Editing a nanobody against a Thalassospira polysaccharide deacetylase

The starting design is a 122-residue nanobody that sits across helices and neighbouring loops of a polysaccharide deacetylase from Thalassospira. Every structure and binding outcome here is computed, and none is measured.

Target sequence: MGTWDDLRAELDCWAQSDKHATMWWRDDDAVSPTPQLEEILSCERSYHVPLALAVIPGKVEIDLVERLVETLDTRVLQHGWRHENHAPADRKKQELDDVRSTESVLADVQSGFDVLTARFASRFLPVMVPPWNRIAPGVMAGLPDIGLRGVSTFGARTQPCPVPGLLQVNTHIDVIDWRGTRGFVGEAACLDAMIAHLHQRRTGAVDEDETTGLLTHHLVHDVPTTAFLHDLFSFEHSALNWQAIAGVFPWQ

Starting nanobody: EVQLVESGGGVVQPGGSLRLSCAASGFTLSNYKMYWYRQAAGIERELIASISRKGLTYYADSVKGRFTISRDNSENTMYLQMNSLRAEDTGLYYCVKLDFAPGSFGIRILVWGQGTLVTVSS

Modelled complex:
């Protein structure tokens, strides 16, 4: 069971190798400045941990645009189009599906890209975060044509570029127990997931260059989830580095 | 030198039609995602249509069904066909090229034309 001492021990190994254990923070489903969004924005401000918001472009409100102007460096990623399920009832939920024509799905994606470009300008980084972390291969292949240059789903990546011109950087720690209580997954589980991906990067079991990502969903946070986030963001170690979002997708 | 030159603007009555052109020079238009933006006096520029490199189109709700974006690769020219024009369509119409800053992930550079004026009035 993951403990803070176990995390410190893993981070000590990174420091001994003169390497930084890089981390990043992605939060999904933003459309407006709710009280729950304000909670995570206050974490960015108080702890100086950069935040990437996956914004639902077909539902985004102008008030969110105005609110993010006042943030330190909150960046916007594209969260599909309207976060609508297009998968048949007997399959897992998926917006960017293979049931509709690829052209139709890409038209939705293009609509979202163009809305976010117009609304957020330089705050919008051209990264697709597919709703439910699922995207049909044909749709993924079409993302660069639209102007997207990154994709973020969940779990250790198998390669940095799943299609030419598209860099993948995922998240690896999900704080919500979706299949169980739908509340906080637990401190030990979060720490285990964080330690596991960091350890696998250090030992070469996964791509060492994939920044380890924290996934949150502000709209479903409960008190224990929020308490854990405060504990995590206040945790300090010389090897731990929460990356600026523009640096998470290193390029050219 | 990259240049975008819009033309075809003018005065038209409500319900009328206009076809705007954007002549591109210094680059191959079909290799880039292109936009039409418009700006009414004293208001922010509004994205109204786009066309991807492979021809996939997008339209803002305010113009969907009335406006059509297209291009002619042999002429290196993009078009906006505007039908059923309304008074609220009055404004400067800009042709815009999407580019990316070298050496930086995802930093977009929008390259703007000078605009062509459309006036819809009785």
């Amino acid at each position: 069971m993951g403990t803070w001492d176990d995390l410190r021990a893993e981070l000590d190994c990174w420091a001994q190798s003169d390497k930084h254990a890089t981390m990043w923070w992605r939060d999904d489903d933003a459309v407006s400045p709710t009280p729950q969004l304000e909670e995570i924005l206050s974490c960015e401000r108080s702890y100086h941990v950069p935040l990437a918001l996956a914004v639902i472009p077909g539902k985004v409100e102008i008030d969110l645009v105005e609110r993010l102007v006042e943030t330190l460096d909150t960046r916007v990623l594209q969260h599909g189009w309207r976060h609508e399920n297009h998968a048949p009832a007997d399959r897992k939920k998926q917006e960017l599906d293979d049931v509709r024509s690829t052209e139709s799905v890409l038209a939705d994606v293009q609509s979202g890209f163009d809305v976010l470009t117009a609304r957020f300008a330089s705050r919008f980084l051209p990264v697709m975060v597919p709703p439910w972390n699922r995207i049909a291969p044909g749709v993924m292949a079409g993302l660069p044509d639209i102007g997207l240059r990154g994709v973020s789903t969940f779990g250790a990546r198998t390669q940095p570029c799943p299609v030419p011109g598209l860099l993948q950087v995922n998240t690896h720690i999900d704080v919500i127990d979706w299949r169980g209580t739908r509340g906080f997954v637990g401190e030990a589980a979060c720490l285990d997931a964080m330690i596991a991906h960091l350890h696998q990067r250090r030992t070469g079991a996964v791509d060492e260059d994939e920044t380890t990502g924290l996934l949150t969903h502000h709209l479903v946070h409960d008190v224990p989830t929020t308490a854990f986030l405060h504990d995590l963001f206040s945790f300090e170690h010389s090897a731990l580095n929460w990356q600026a979002i523009a640096g998470v997708f290193p390029w050219q | 030198e990259v240049q975008l030159v819009e033309s075809g603007g003018g005065v038209v009555q409500p319900g009328g039609s206009l076809r705007l052109s954007c002549a591109a020079s210094g680059f191959t238009l079909s290799n880039y995602k292109m936009y039409w933006y418009r700006q009414a006096a004293g208001i922010e520029r509004e994205l109204i249509a786009s066309i991807s490199r492979k021809g996939l189109t997008y339209y803002a709700d305010s113009v969907k069904g009335r406006f059509t974006i297209s291009r002619d690769n042999s002429e290196n020219t993009m078009y906006l066909q505007m039908n059923s024009l309304r008074a609220e369509d009055t404004g400067l119409y800009y042709c815009v090229k999407l580019d990316f800053a070298p050496g930086s992930f995802g930093i977009r550079i929008l390259v703007w034309g000078q605009g062509t004026l459309v006036t819809v009035s009785s």

Residues are numbered sequentially along each chain, without an antibody scheme. The nanobody's first two binding loops, CDR1 and CDR2, meet a largely polar surface: K33, Y35, S50 and Y58 gather around target D114, while S52, R53 and K54 contact target D145. The third loop, CDR3, makes greasier contacts, with L98 against target F113 and F105 against target F249 and W251.

Problem: In CDR3, R108 hydrogen-bonds to the backbone of target A121 and F124 and leans on F124. What does R108→H do?

Solution: The variant ranks better and becomes the working design. Histidine rests against target F113 and P126, while binder R53 loses its salt bridge to target D145. A compact ring may suit this nonpolar patch better than a long, charged chain.

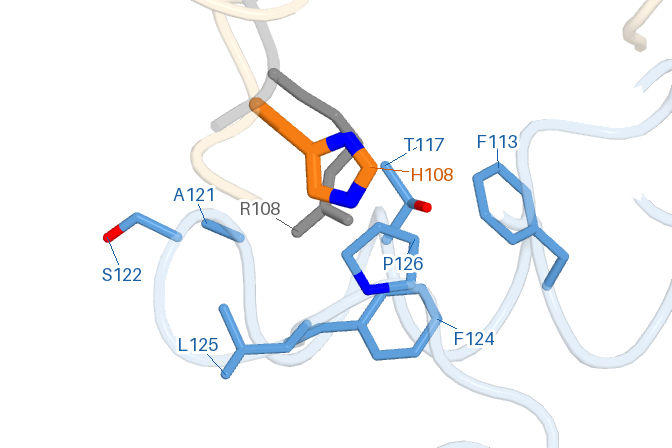
R108→H beside target F113, F124 and P126, with the old side chain gray, the new one orange and target residues blue. The close-ups each come from a single predicted structure, whose polar contacts are dashed; only those that persist from model to model count as bonds in the text.

Problem: K54 in CDR2 touches target D145 and hydrogen-bonds to it through its own backbone. How does K54→R fare?

Solution: It ranks worse, so lysine stays. Arginine keeps both contacts and adds a salt bridge to D145, so the contacts do not explain the drop.

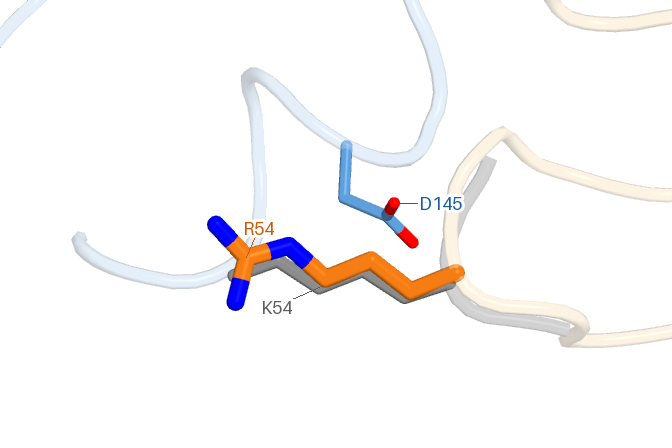
K54→R next to target D145.

Problem: K54 still contacts target D145, and G106 in CDR3 only grazes target F124, L125, P126 and W251. What about K54→R + G106→V?

Solution: The pair is predicted to improve binding greatly, and both edits enter the working design. Valine nestles against target L125, A246 and F249. Binder R53 and R54 both form salt bridges with target D145, although Y35 and S52 lose hydrogen bonds to the target. Since K54→R alone ranks worse, the gain probably comes from valine covering hydrophobic surface that glycine cannot reach.

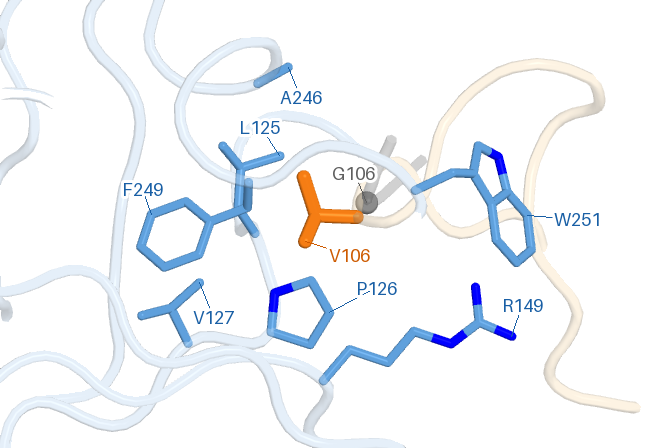
G106→V among target L125, A246 and F249.

Problem: S52 in CDR2 now makes only glancing contact with target Q110, D145 and I146. What happens with S52→Y?

Solution: The calculation strongly disfavors it, and serine stays. The variant cannot be placed reliably on the target. There may be too little room here for an aromatic ring.

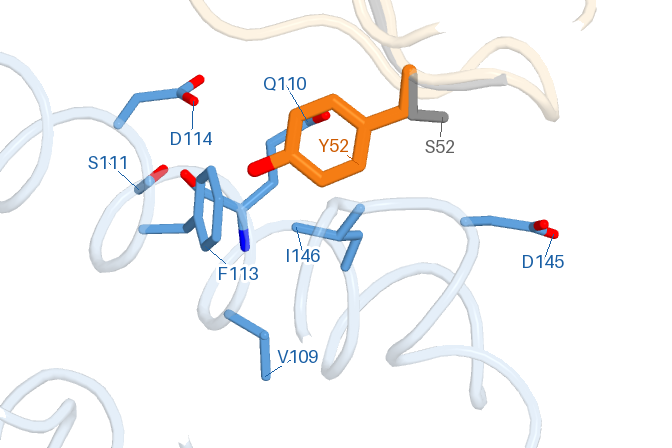
S52→Y, laid onto the earlier design's pose, near target Q110, D145 and I146.

Problem: F105 in CDR3 lies against target R149, L167, F249, P250 and W251, and its backbone hydrogen-bonds to R149. Does F105→Y change things?

Solution: The ranking is about level, and phenylalanine is kept. Tyrosine preserves those contacts and adds hydrogen bonds to the backbone of target R149 and G165. These may only repay the cost of taking its hydroxyl out of water.

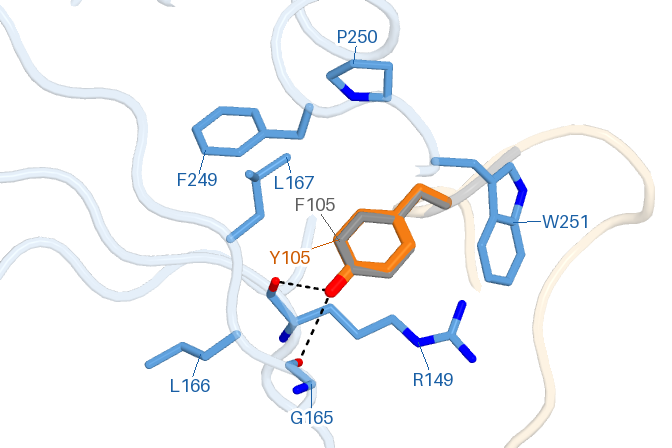
F105→Y with target R149, G165, F249 and W251.

Problem: L98 in CDR3 touches target F113. How does the shorter side chain of L98→V do?

Solution: It ranks far lower and is dropped. No dependable model of the complex emerges, but leucine's reach toward F113 plausibly matters.

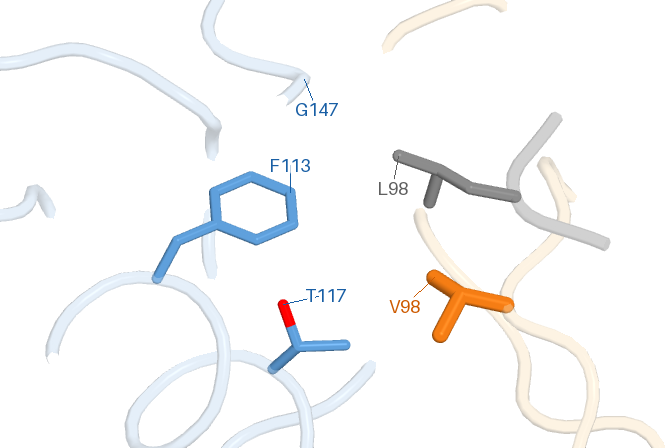
L98→V near target F113, T117 and G147.

Problem: L56 in CDR2 contacts target L106 and Q110, with a backbone hydrogen bond to Q110, and F100 in CDR3 rests on target P126 and R149. What comes of L56→I + F100→E?

Solution: Together they are predicted to impair binding severely, and neither is kept. The variant's position on the target is uncertain. Altered branching at 56 or a charge replacing the ring at 100 could be responsible, and this variant cannot separate them.

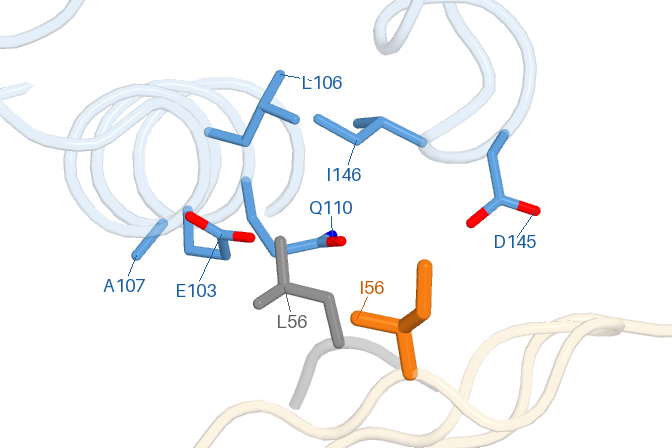
L56→I beside target L106, A107 and Q110.

Problem: Binder R54 lies against target D145 and forms a salt bridge with it. What follows from R54→N?

Solution: The variant ranks about the same, so arginine remains. Asparagine hydrogen-bonds to D145, and binder Y35 regains its hydrogen bond to target D114. A neutral polar partner appears sufficient at 54.

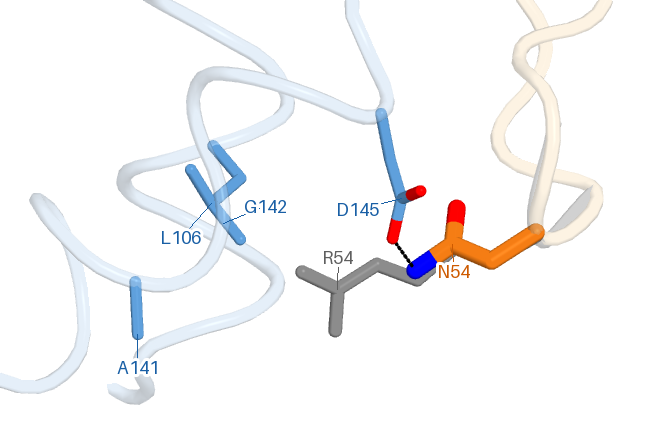
R54→N near target A141, G142 and D145.

Problem: In the working design, H108 now touches target A121 and hydrogen-bonds to the backbone of A121 and F124. Where does H108→Q rank?

Solution: It comes out roughly even, and histidine stays. Glutamine keeps the bond to F124 and touches target P126, apparently trading one polar arrangement for a similar one.

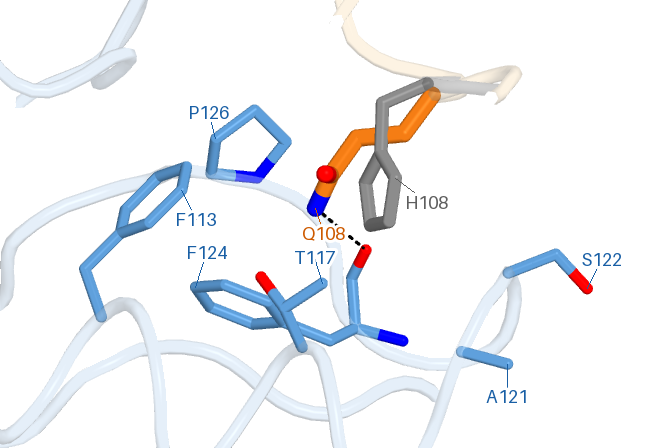
H108→Q with target A121, F124 and P126.

Problem: H108→I puts a nonpolar side chain in place of the one bonded to the backbone of target A121 and F124. How does it compare?

Solution: The calculation favors it, and I108 joins the working design. Isoleucine sits against target F124 and P126. Binder V106 also reaches P126, and Y35 recovers its hydrogen bond to target D114. A snug hydrophobic fit seems worth more here than the lost hydrogen bonds.

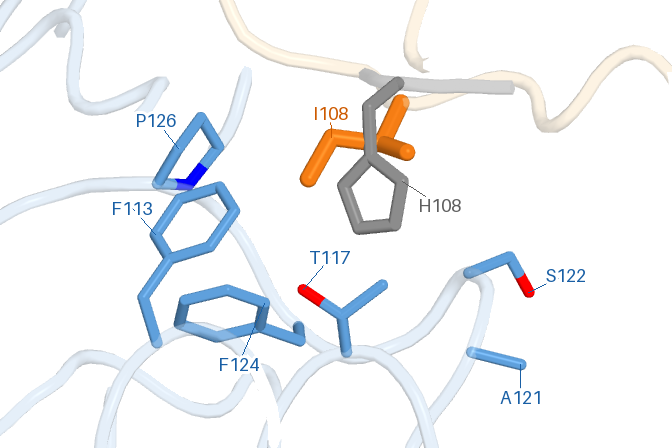
H108→I beside target A121, F124 and P126.

Problem: Binder I108 contacts target F124 and P126. What does swapping in its isomer, I108→L, do?

Solution: It ranks far worse, so isoleucine is retained. Leucine touches the same residues plus target F113, but contacts shift elsewhere. Binder K33 leaves target I146, framework L47 leaves target A118, and R53 loses its backbone bond to target D145, while S52 and R54 gain bonds to D145. Different branching may nudge the whole nanobody, though these changes do not clearly explain so large a drop.

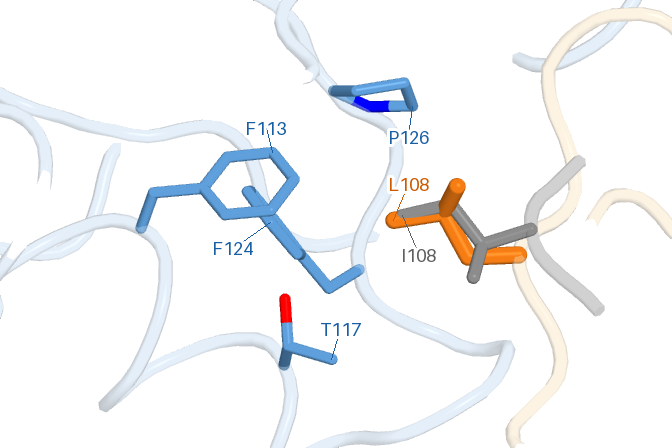
I108→L among target F113, F124 and P126.

Problem: Binder F100 lies on target P126 and R149. What is the effect of F100→Y?

Solution: Predicted binding hardly moves, and phenylalanine stays. Tyrosine keeps the R149 contact, gives up P126 and hydrogen-bonds to the backbone of target G147. The gain and loss may cancel.

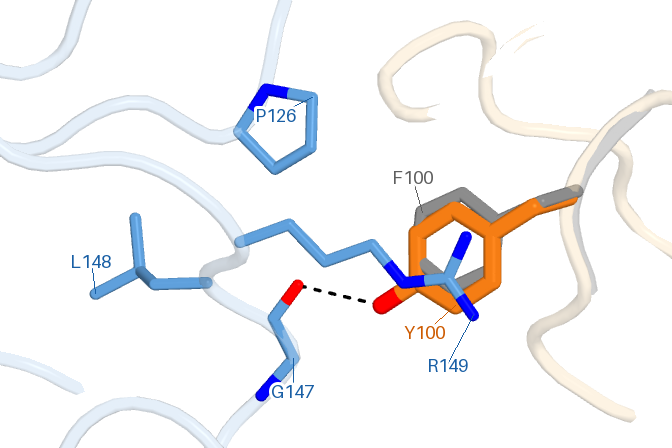
F100→Y near target P126, G147 and R149.

Problem: Y35 in CDR1 touches and hydrogen-bonds to target D114, while Y58 in CDR2 covers target Q110, S111 and D114. How does Y35→R + Y58→P fare?

Solution: This variant ranks far lower and is set aside, with no trustworthy placement on the target. Proline removes a broad ring and may distort the backbone, while arginine may fit poorly despite the nearby acid. Either edit, or both, could be the cause.

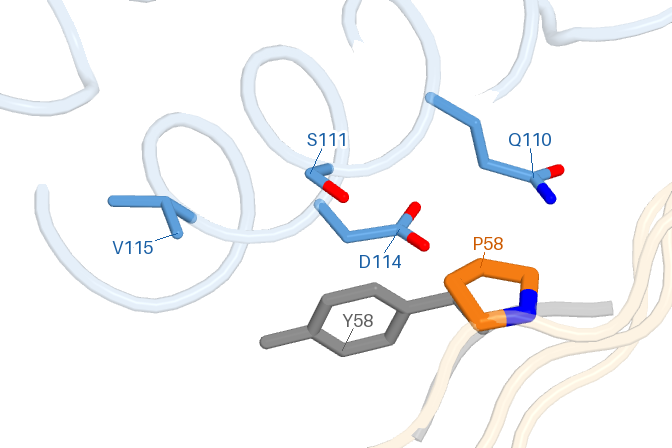
Y58→P, laid onto the earlier design's pose, beside target Q110, S111 and D114.

Problem: K33 in CDR1 forms a salt bridge with target D114, hydrogen-bonds to Q110 and touches F113 and I146. What does K33→W bring?

Solution: It is predicted to impair binding sharply, so lysine is kept. Tryptophan instead bonds to the backbone of target D145 and I146 and lies against I146 and G147. Binder R53 and L56 lose backbone hydrogen bonds, although Y37 gains contact with target A118. Losing the charge pair and disturbing CDR2 probably outweigh the new contacts.

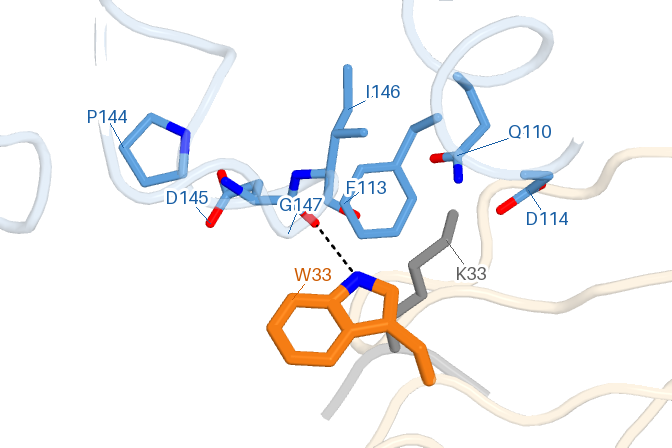
K33→W with target Q110, D114, D145, I146 and G147.

Problem: Binder V106 sits among target L125, P126, A246 and F249. What happens with V106→Y?

Solution: Tyrosine is heavily disfavored by the calculation, and valine stays. Of those contacts only P126 survives, and binder F105 loses touch with target L167, among other shifts. With glycine apparently too small and tyrosine too bulky, the site seems to suit a modest hydrophobic side chain.

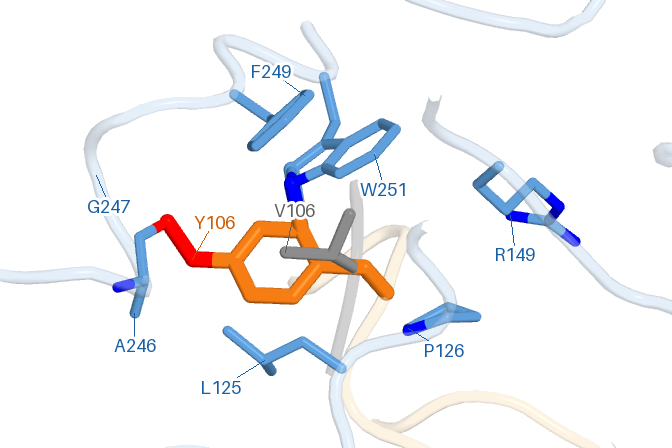
V106→Y near target L125, P126, A246 and F249.

The best design overall carries K54→R + G106→V + R108→I. It ranks far higher than the start, and its interface is predicted with confidence.

Final nanobody: EVQLVESGGGVVQPGGSLRLSCAASGFTLSNYKMYWYRQAAGIERELIASISRRGLTYYADSVKGRFTISRDNSENTMYLQMNSLRAEDTGLYYCVKLDFAPGSFVIIILVWGQGTLVTVSS

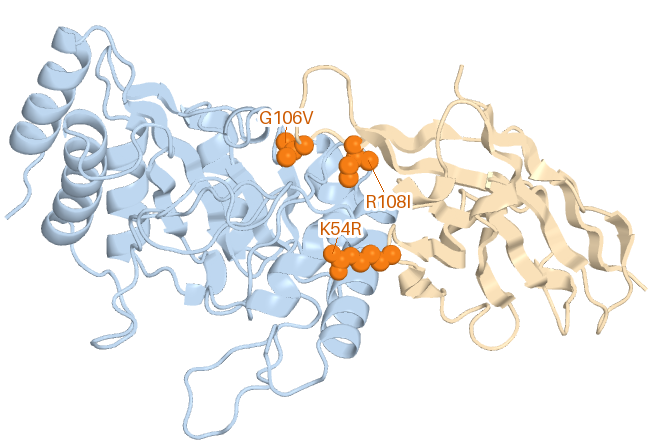
The final complex, with the target pale blue, the binder pale orange and side chains that differ from the start as orange spheres.

The predictions favor a binder that meets the target's two acids with polar and positive groups. Around target D114, that means K33, with Y35, S50 and Y58 alongside. At target D145, binder R53 supplies a salt bridge, while position 54 is more permissive: asparagine matches arginine, and arginine alone ranks below lysine.

In CDR3, they favor hydrophobic side chains of particular shapes: leucine at 98 against target F113, valine at 106 against target L125, A246 and F249, and isoleucine at 108 against target F124 and P126. Phenylalanine and tyrosine serve about equally at 100 and 105, where extra hydrogen bonds bring no clear predicted gain. The calculations argue against large aromatics at binder positions 33, 52 and 106, against shortening 98, and against treating leucine as a stand-in for isoleucine at 108.